# Minibinder design review: arsenate reductase

The target was arsenate reductase from Aliicoccus persicus.

Target sequence: MVKIYGYKKCSTCMKAKKFLSENNKDVTFIDMVEDRLDKDTISDVIAQSGEDIDSFFNTRGKKFKELELKDKLPAMSDDEKLDVLASDGMLIKRPITVSRDAVVIGFNENTYRETFKL

Starting binder: NKELEEKIREVREKRERVKEFFREPKRKLYFRFKRIMEKLGENSPEGRKAKAIYKAAMSIVKRIQREFREKLNEKLRELKEELERRRRRRQ

Modelled complex:
Amino acid sequence: MVKIYGYKKCSTCMKAKKFLSENNKDVTFIDMVEDRLDKDTISDVIAQSGEDIDSFFNTRGKKFKELELKDKLPAMSDDEKLDVLASDGMLIKRPITVSRDAVVIGFNENTYRETFKL
Amino acid sequence: NKELEEKIREVREKRERVKEFFREPKRKLYFRFKRIMEKLGENSPEGRKAKAIYKAAMSIVKRIQREFREKLNEKLRELKEELERRRRRRQ
Repeated sequence: MVKIYGYKKCSTCMKAKKFLSENNKDVTFIDMVEDRLDKDTISDVIAQSGEDIDSFFNTRGKKFKELELKDKLPAMSDDEKLDVLASDGMLIKRPITVSRDAVVIGFNENTYRETFKL
Repeated sequence: NKELEEKIREVREKRERVKEFFREPKRKLYFRFKRIMEKLGENSPEGRKAKAIYKAAMSIVKRIQREFREKLNEKLRELKEELERRRRRRQ
């Protein structure tokens, strides 16, 4: 069973859902923009990935630019960054695909095949 | 300028190695904690104590990684500024 955190209006997110479903994965899609994620969920995904929390920000997004986060992030603590990510799902990179053993940021067919043994 | 450009490349490579070095320790801490929670339960006194220890250990690992990252970013900034100064003197 695989979870996809995304946005129903994001075409890349829907491509990821379609790709995994067509490769016989049991997919649960979670719209993190309309159903905002709590801090504990975000924190768990980041910890499972082993990546820096900065890697999870949608830096090309309109909301990220409007909040001027490029200049503010270097001075923020991890807890402050979690608060910001939890405040608006548009700030989180999408899609994020989570299984028991792996986290994949973004959609890439080769990465999905290798990671989920398709 | 060739010397400075090589130093910049070396610092960038070191930044990537730092990220890679810390990825697996953070993942290992997380999975070890999850296995402990499966056995103890989150709401037991033993589970809450184990959670506190995990949070402290993870905070230490993250702080150490942040310190390395910040030092490398400062070094990179200094090198880029010096390279820019040398290029302006030639023009």

All structures and shifts in binding described here were computed, not measured.

## Helix 1 and the target's G50 loop

The first variant combined K26E, E38T and Y54H. Binder K26 had packed on target G50, hydrogen-bonded to its backbone and formed a salt bridge with D52. Binder E38 had no steady contact, and Y54 only grazed target A47. Together, these changes were a major predicted setback for binding. No reliable pose emerged. Placing glutamate beside the acidic D52 was a plausible cause, though it was not tested alone.

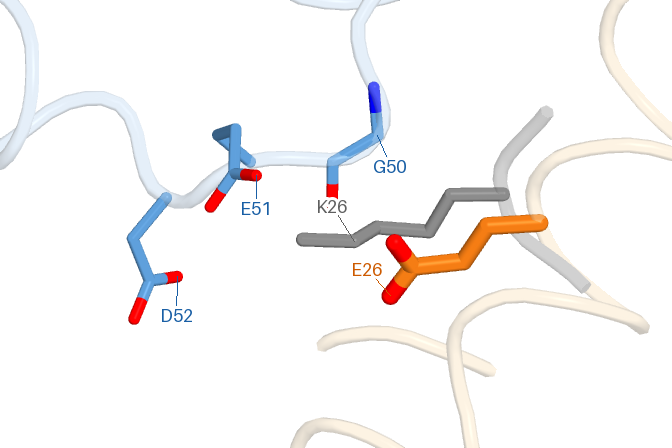
K26E laid onto the earlier pose by target G50, E51 and D52, with the old side chain gray, the new one orange and target residues blue. Each close-up shows one of several predicted models, with close polar atoms joined by dashes; the description keeps to bonds found in a majority of the models.

Next came Y30L with Q65N. Binder Y30 had rested on target D44, A47 and Q48, while Q65 brushed D52. The model expected binding to fall sharply and could not place the binder with confidence. Leucine may have covered too little of the helical surface under the ring, but Q65N could also have contributed.

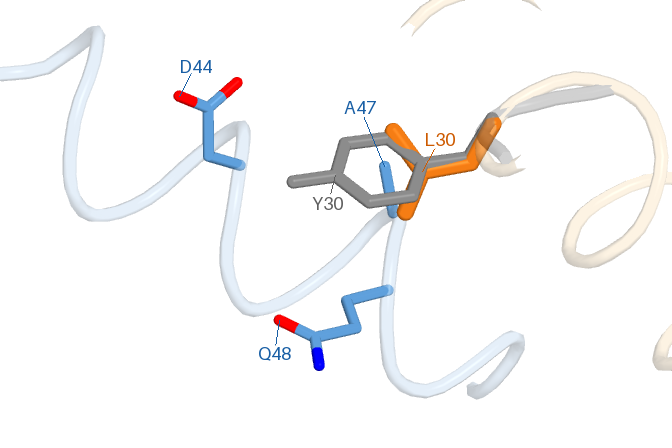
Y30L laid onto the earlier pose by target D44, A47 and Q48.

R23Y, R27F and F31Y all put aromatic side chains on helix 1. Binder R23 had packed on target G50 and paired with E51. R27 had hydrogen-bonded to the backbone of target Q48 and D101 and lain against S49 and G50, and F31 had packed on Q48. The computed verdict was strongly unfavorable, with no dependable pose. Rings probably substituted poorly for flexible, polar arginines, although the three effects could not be separated.

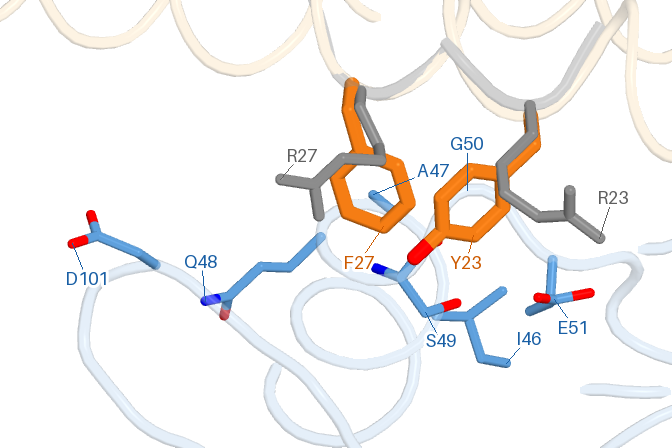
R27F and R23Y laid onto the earlier pose by target I46 through E51 and D101.

K19R replaced a helix 1 lysine with no steady target contact. In silico, affinity improved over the starting design, making this the best design so far. R19 formed a salt bridge with target E51, probably helped by arginine's longer reach.

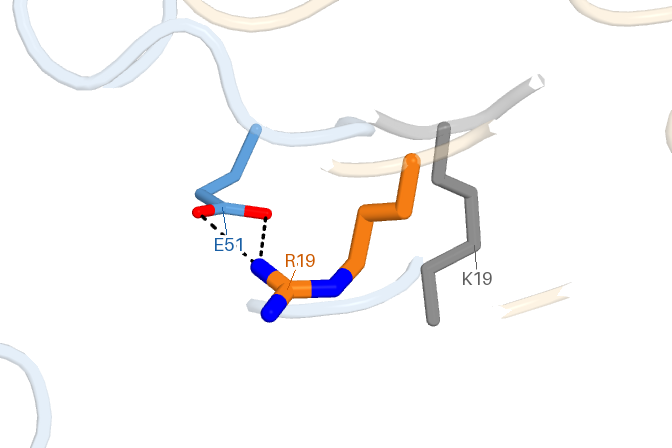
K19R beside target E51.

## The target's E51 and D78

On helix 2, K62H replaced a lysine that had paired with target D78. This was a large predicted setback, and the pose became uncertain. Histidine, shorter and mostly uncharged, probably could not maintain the design's only salt bridge to D78.

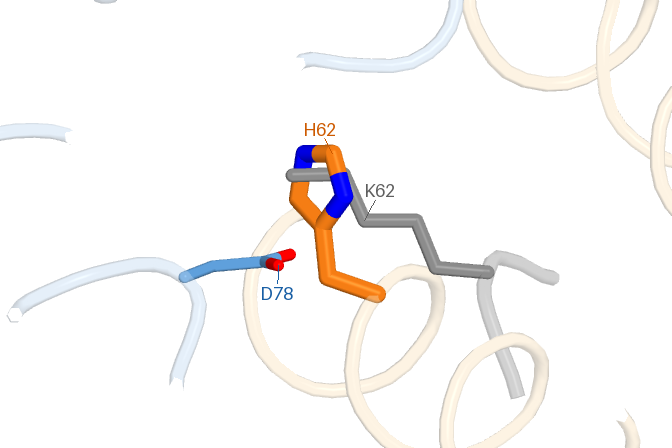
K62H beside target D78.

R23K changed the binder arginine lying against target G50 and E51. The model expected binding to hold, and the change was not adopted. Lysine kept both the packing and the salt bridge, suggesting that either long, positive side chain served here.

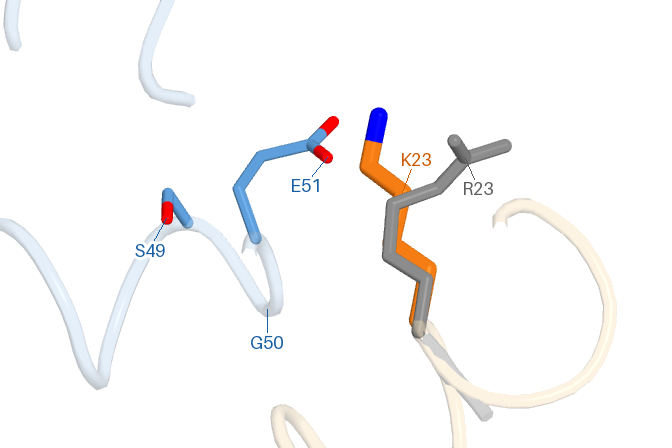
R23K beside target S49, G50 and E51.

K26L, R27H and K34W came together. Binder K26 had engaged target G50 and D52, R27 had bridged Q48 and D101, and K34 had grazed D44. The predicted binding verdict was unfavorable. The binder took a different pose, with L26 on target A47 and Q48, H27 against Q48 and the S99 to A102 stretch, and W34 on M1 and K3. These contacts apparently did not make up for the original hold on the G50 loop.

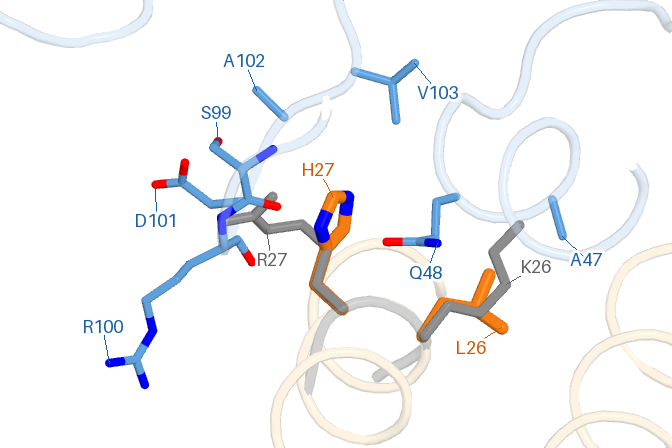
R27H and K26L, with the old binder laid onto the new pose, by target A47, Q48 and S99 through V103.

R23K was then paired with K62R, changing the binder's salt-bridge partners for target E51 and D78, respectively. Modelled affinity improved over the best design so far, and both changes were carried forward. K23 kept the old contacts, R62 packed on target I53, and binder R66 took over the bridge to D78. Since R23K alone had been neutral, the gain probably came from K62R and this rearrangement.

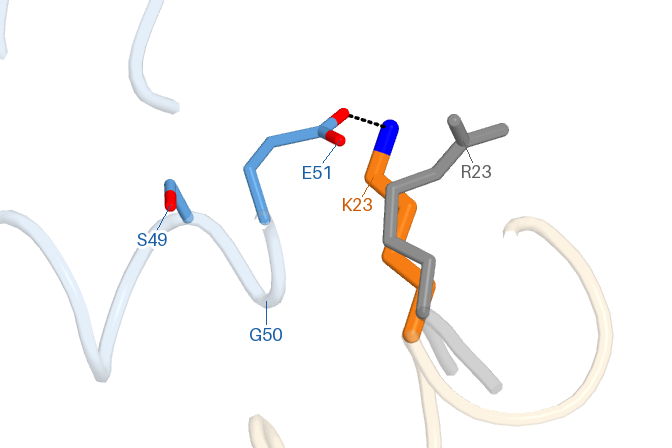
R23K beside target S49, G50 and E51.

## Both helices around the target's A47 to I53

Y54V, R62Y and R69H altered helix 2, where Y54 had grazed target A47, R62 had packed on I53 and R69 had paired with D52. As a set, they were a severe setback for predicted binding and left no trustworthy pose. Removing two positive charges opposite an acidic surface may have been responsible.

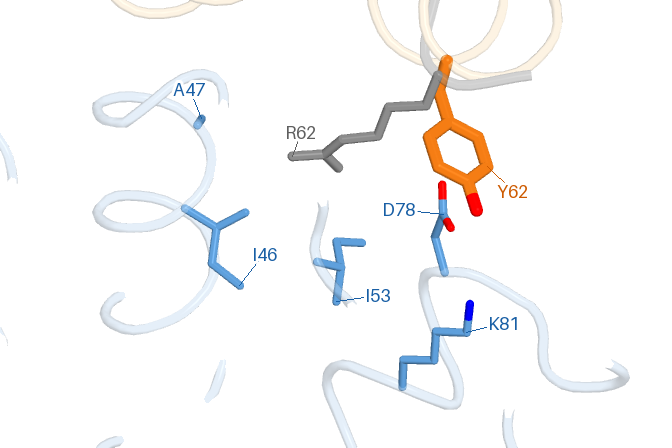
R62Y laid onto the earlier pose by target I46, A47, I53, D78 and K81.

R27N shortened the binder residue that had reached the backbone of target Q48 and D101 across S49 and G50. The model expected binding to fall steeply, and it found no convincing pose. Asparagine was probably too short to both pack on the loop and reach the backbone.

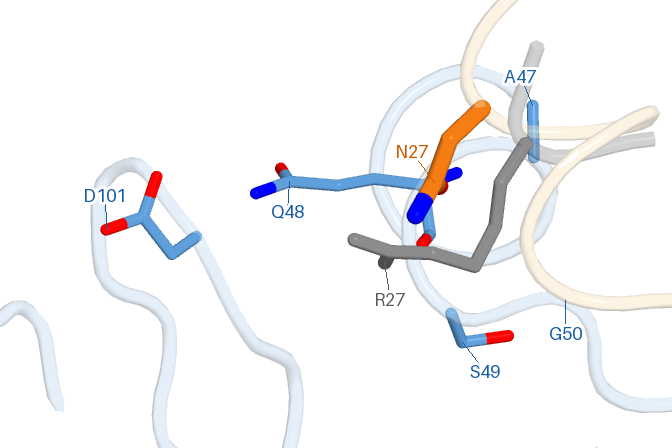
R27N beside target A47 through G50 and D101.

The next variant carried R19K, K26A and K51N. Binder R19 had paired with target E51, K26 had held G50 and D52, and binder K51 had no steady contact. The computed verdict was heavily unfavorable, with the pose unresolved. R19K merely restored a residue that had supported a pose before, so suspicion fell mainly on K26A, without a separate test to confirm it.

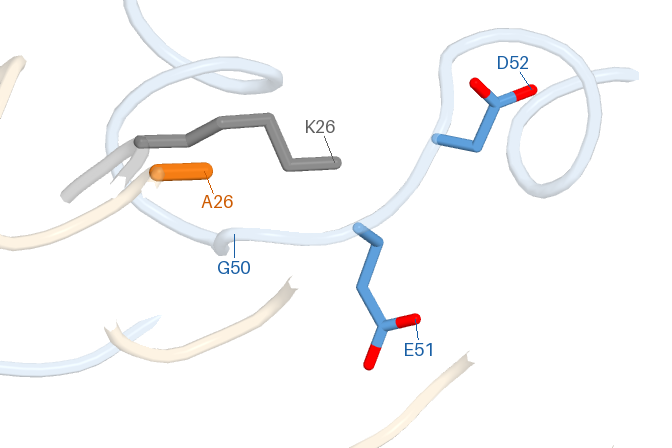
K26A beside target G50, E51 and D52.

## The target's D44 and D78

K34R changed a helix 1 lysine that had only skimmed target D44. In silico, affinity was on par with the best design so far, which stayed unchanged. R34 found no steady partner, consistent with the neutral result.

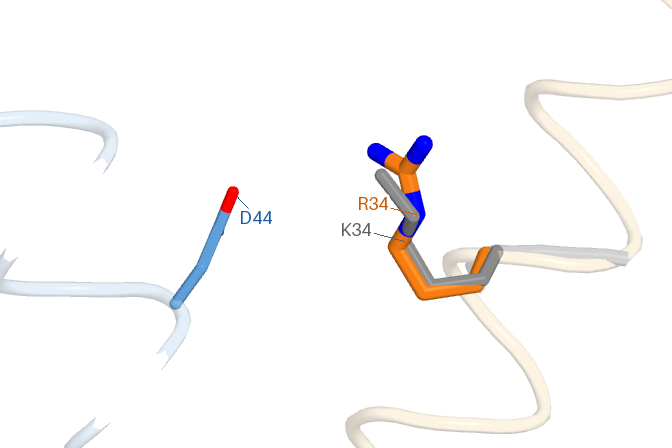
K34R beside target D44.

R66H replaced the helix 2 arginine paired with target D78. It was a predicted setback for binding. H66 only brushed target P74 and K81, and a new hydrogen bond from binder K26 to the E51 backbone apparently did not compensate. As with K62H, losing the bridge to D78 was the likely cost.

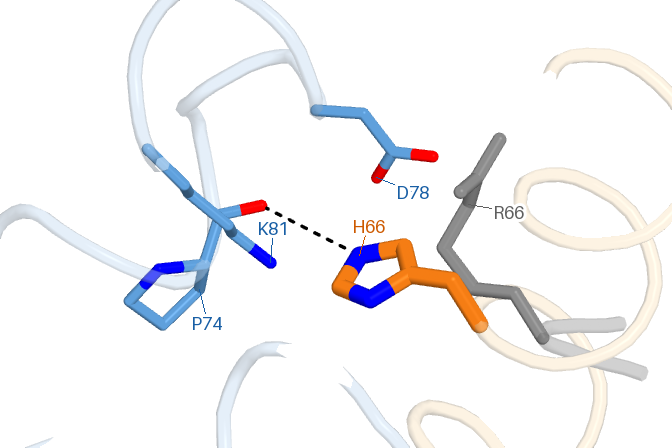
R66H beside target P74, D78 and K81.

Y54K replaced the binder tyrosine that lightly touched target A47. The model expected binding to fall. Yet K54 formed a salt bridge with target D44, and binder F31 gained packing on D101, so the contacts did not explain the decline.

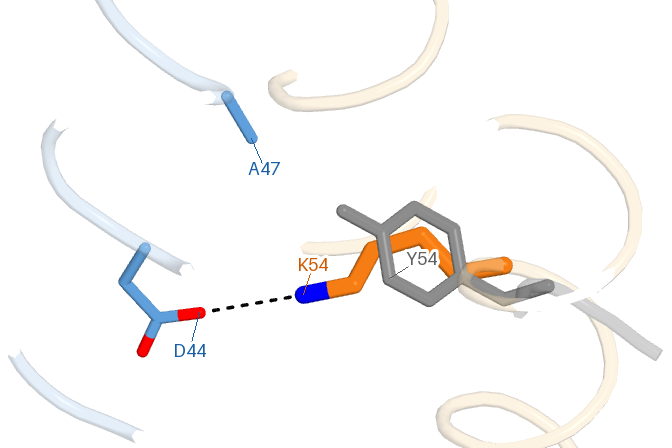
Y54K beside target D44 and A47.

## The target's Q48 and the R100 loop

R27Q came with R35D and K55R. Binder R27 had hydrogen-bonded to the backbone of target Q48 and D101 and packed on S49 and G50, while R35 and K55 had no steady contacts. The predicted verdict was favorable, and all three were kept. Q27 preserved the packing and hydrogen-bonded to the backbone of target Q48 and S49. Binder R55 grazed target D40, and D35 had no steady partner. No single change could be credited, but position 27 evidently needed no charge in this setting. Glutamine's extra carbon may have supplied the reach asparagine lacked.

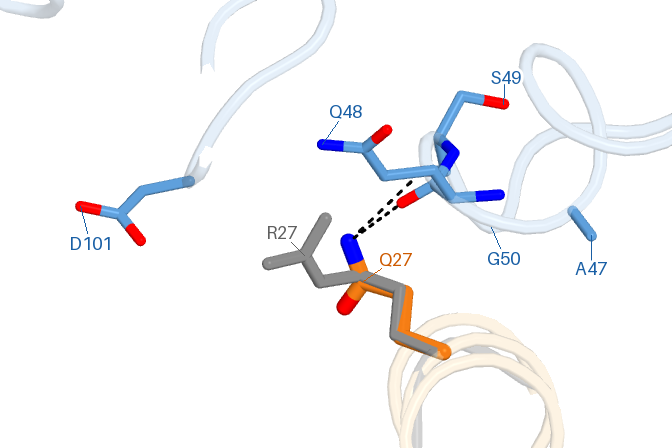
R27Q beside target A47 through G50 and D101.

K34R was tried again on this new background, where binder K34 had no steady contact. Computed affinity improved over the best design so far, and the change was kept. R34 formed a salt bridge with target D101, hydrogen-bonded to the R100 backbone and packed on R100 despite their like charges. Binder F31 also packed on D101, and E38 paired with R100. The earlier loss of R27 may have freed room by D101, which would explain why K34R had been neutral before.

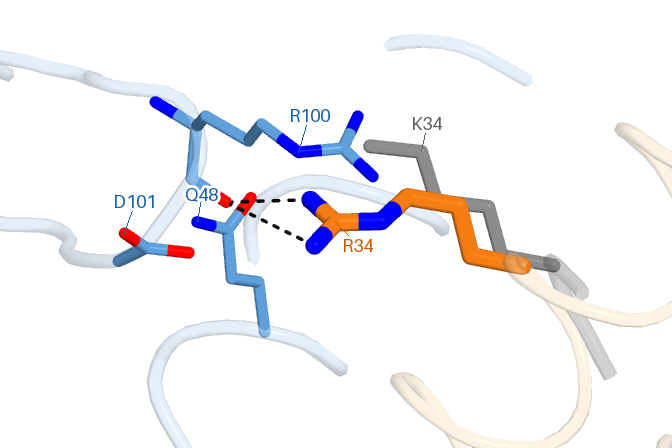
K34R beside target Q48, R100 and D101.

A50L, R62I and R69K changed helix 2. Binder A50 had no steady contact, R62 had packed on target I53, and R69 had paired with D52. Together they were neutral for predicted binding and were not adopted. L50 found no partner, I62 grazed target D78, and K69 paired with both D52 and D54. Binder K23 also gained packing on target E51, and D35 paired with R100. These gains may have offset the lost packing on I53.

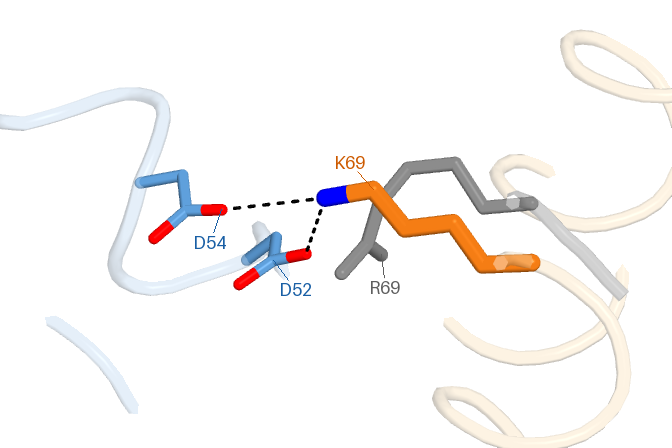
R69K beside target D52 and D54.

## What this target wants

The best design overall carried K19R, R23K, Q27 in place of R27, K34R, R35D, K55R and K62R. It was predicted to bind far better than the start, with a confidently modelled interface.

Final binder: NKELEEKIREVREKRERVREFFKEPKQKLYFRFRDIMEKLGENSPEGRKAKAIYRAAMSIVRRIQREFREKLNEKLRELKEELERRRRRRQ

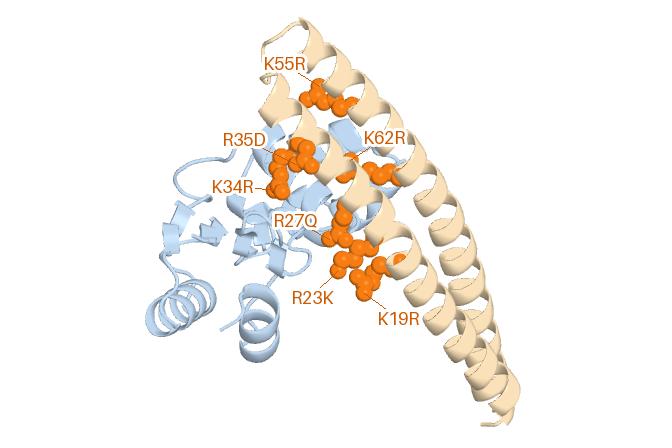
The final complex, with the target pale blue, the binder pale orange and side chains that differ from the start as orange spheres.

The predictions favored long, positive side chains facing the target's acidic residues. Binder R19 and either lysine or arginine at 23 engaged target E51. Binder K26 and R69 engaged D52, which also took a hydrogen bond from Q65. Binder R66 held D78, with R62 packed on I53, and K51 and R55 paired with D40 in the final model.

At the center, the models favored a polar side chain at binder position 27 long enough to reach the target backbone around Q48, with Y30 and F31 packed against the neighboring helix. In the design containing Q27, binder R34 and E38 extended the interface to target D101 and R100.

The predictions argued against asparagine at binder position 27, lysine at 54, and histidine in place of the residue bridging target D78. Every variant that replaced K26 or Y30 also fared worse, though always alongside other changes. An added salt bridge did not guarantee better predicted binding, and a change that was neutral on one background could help on another.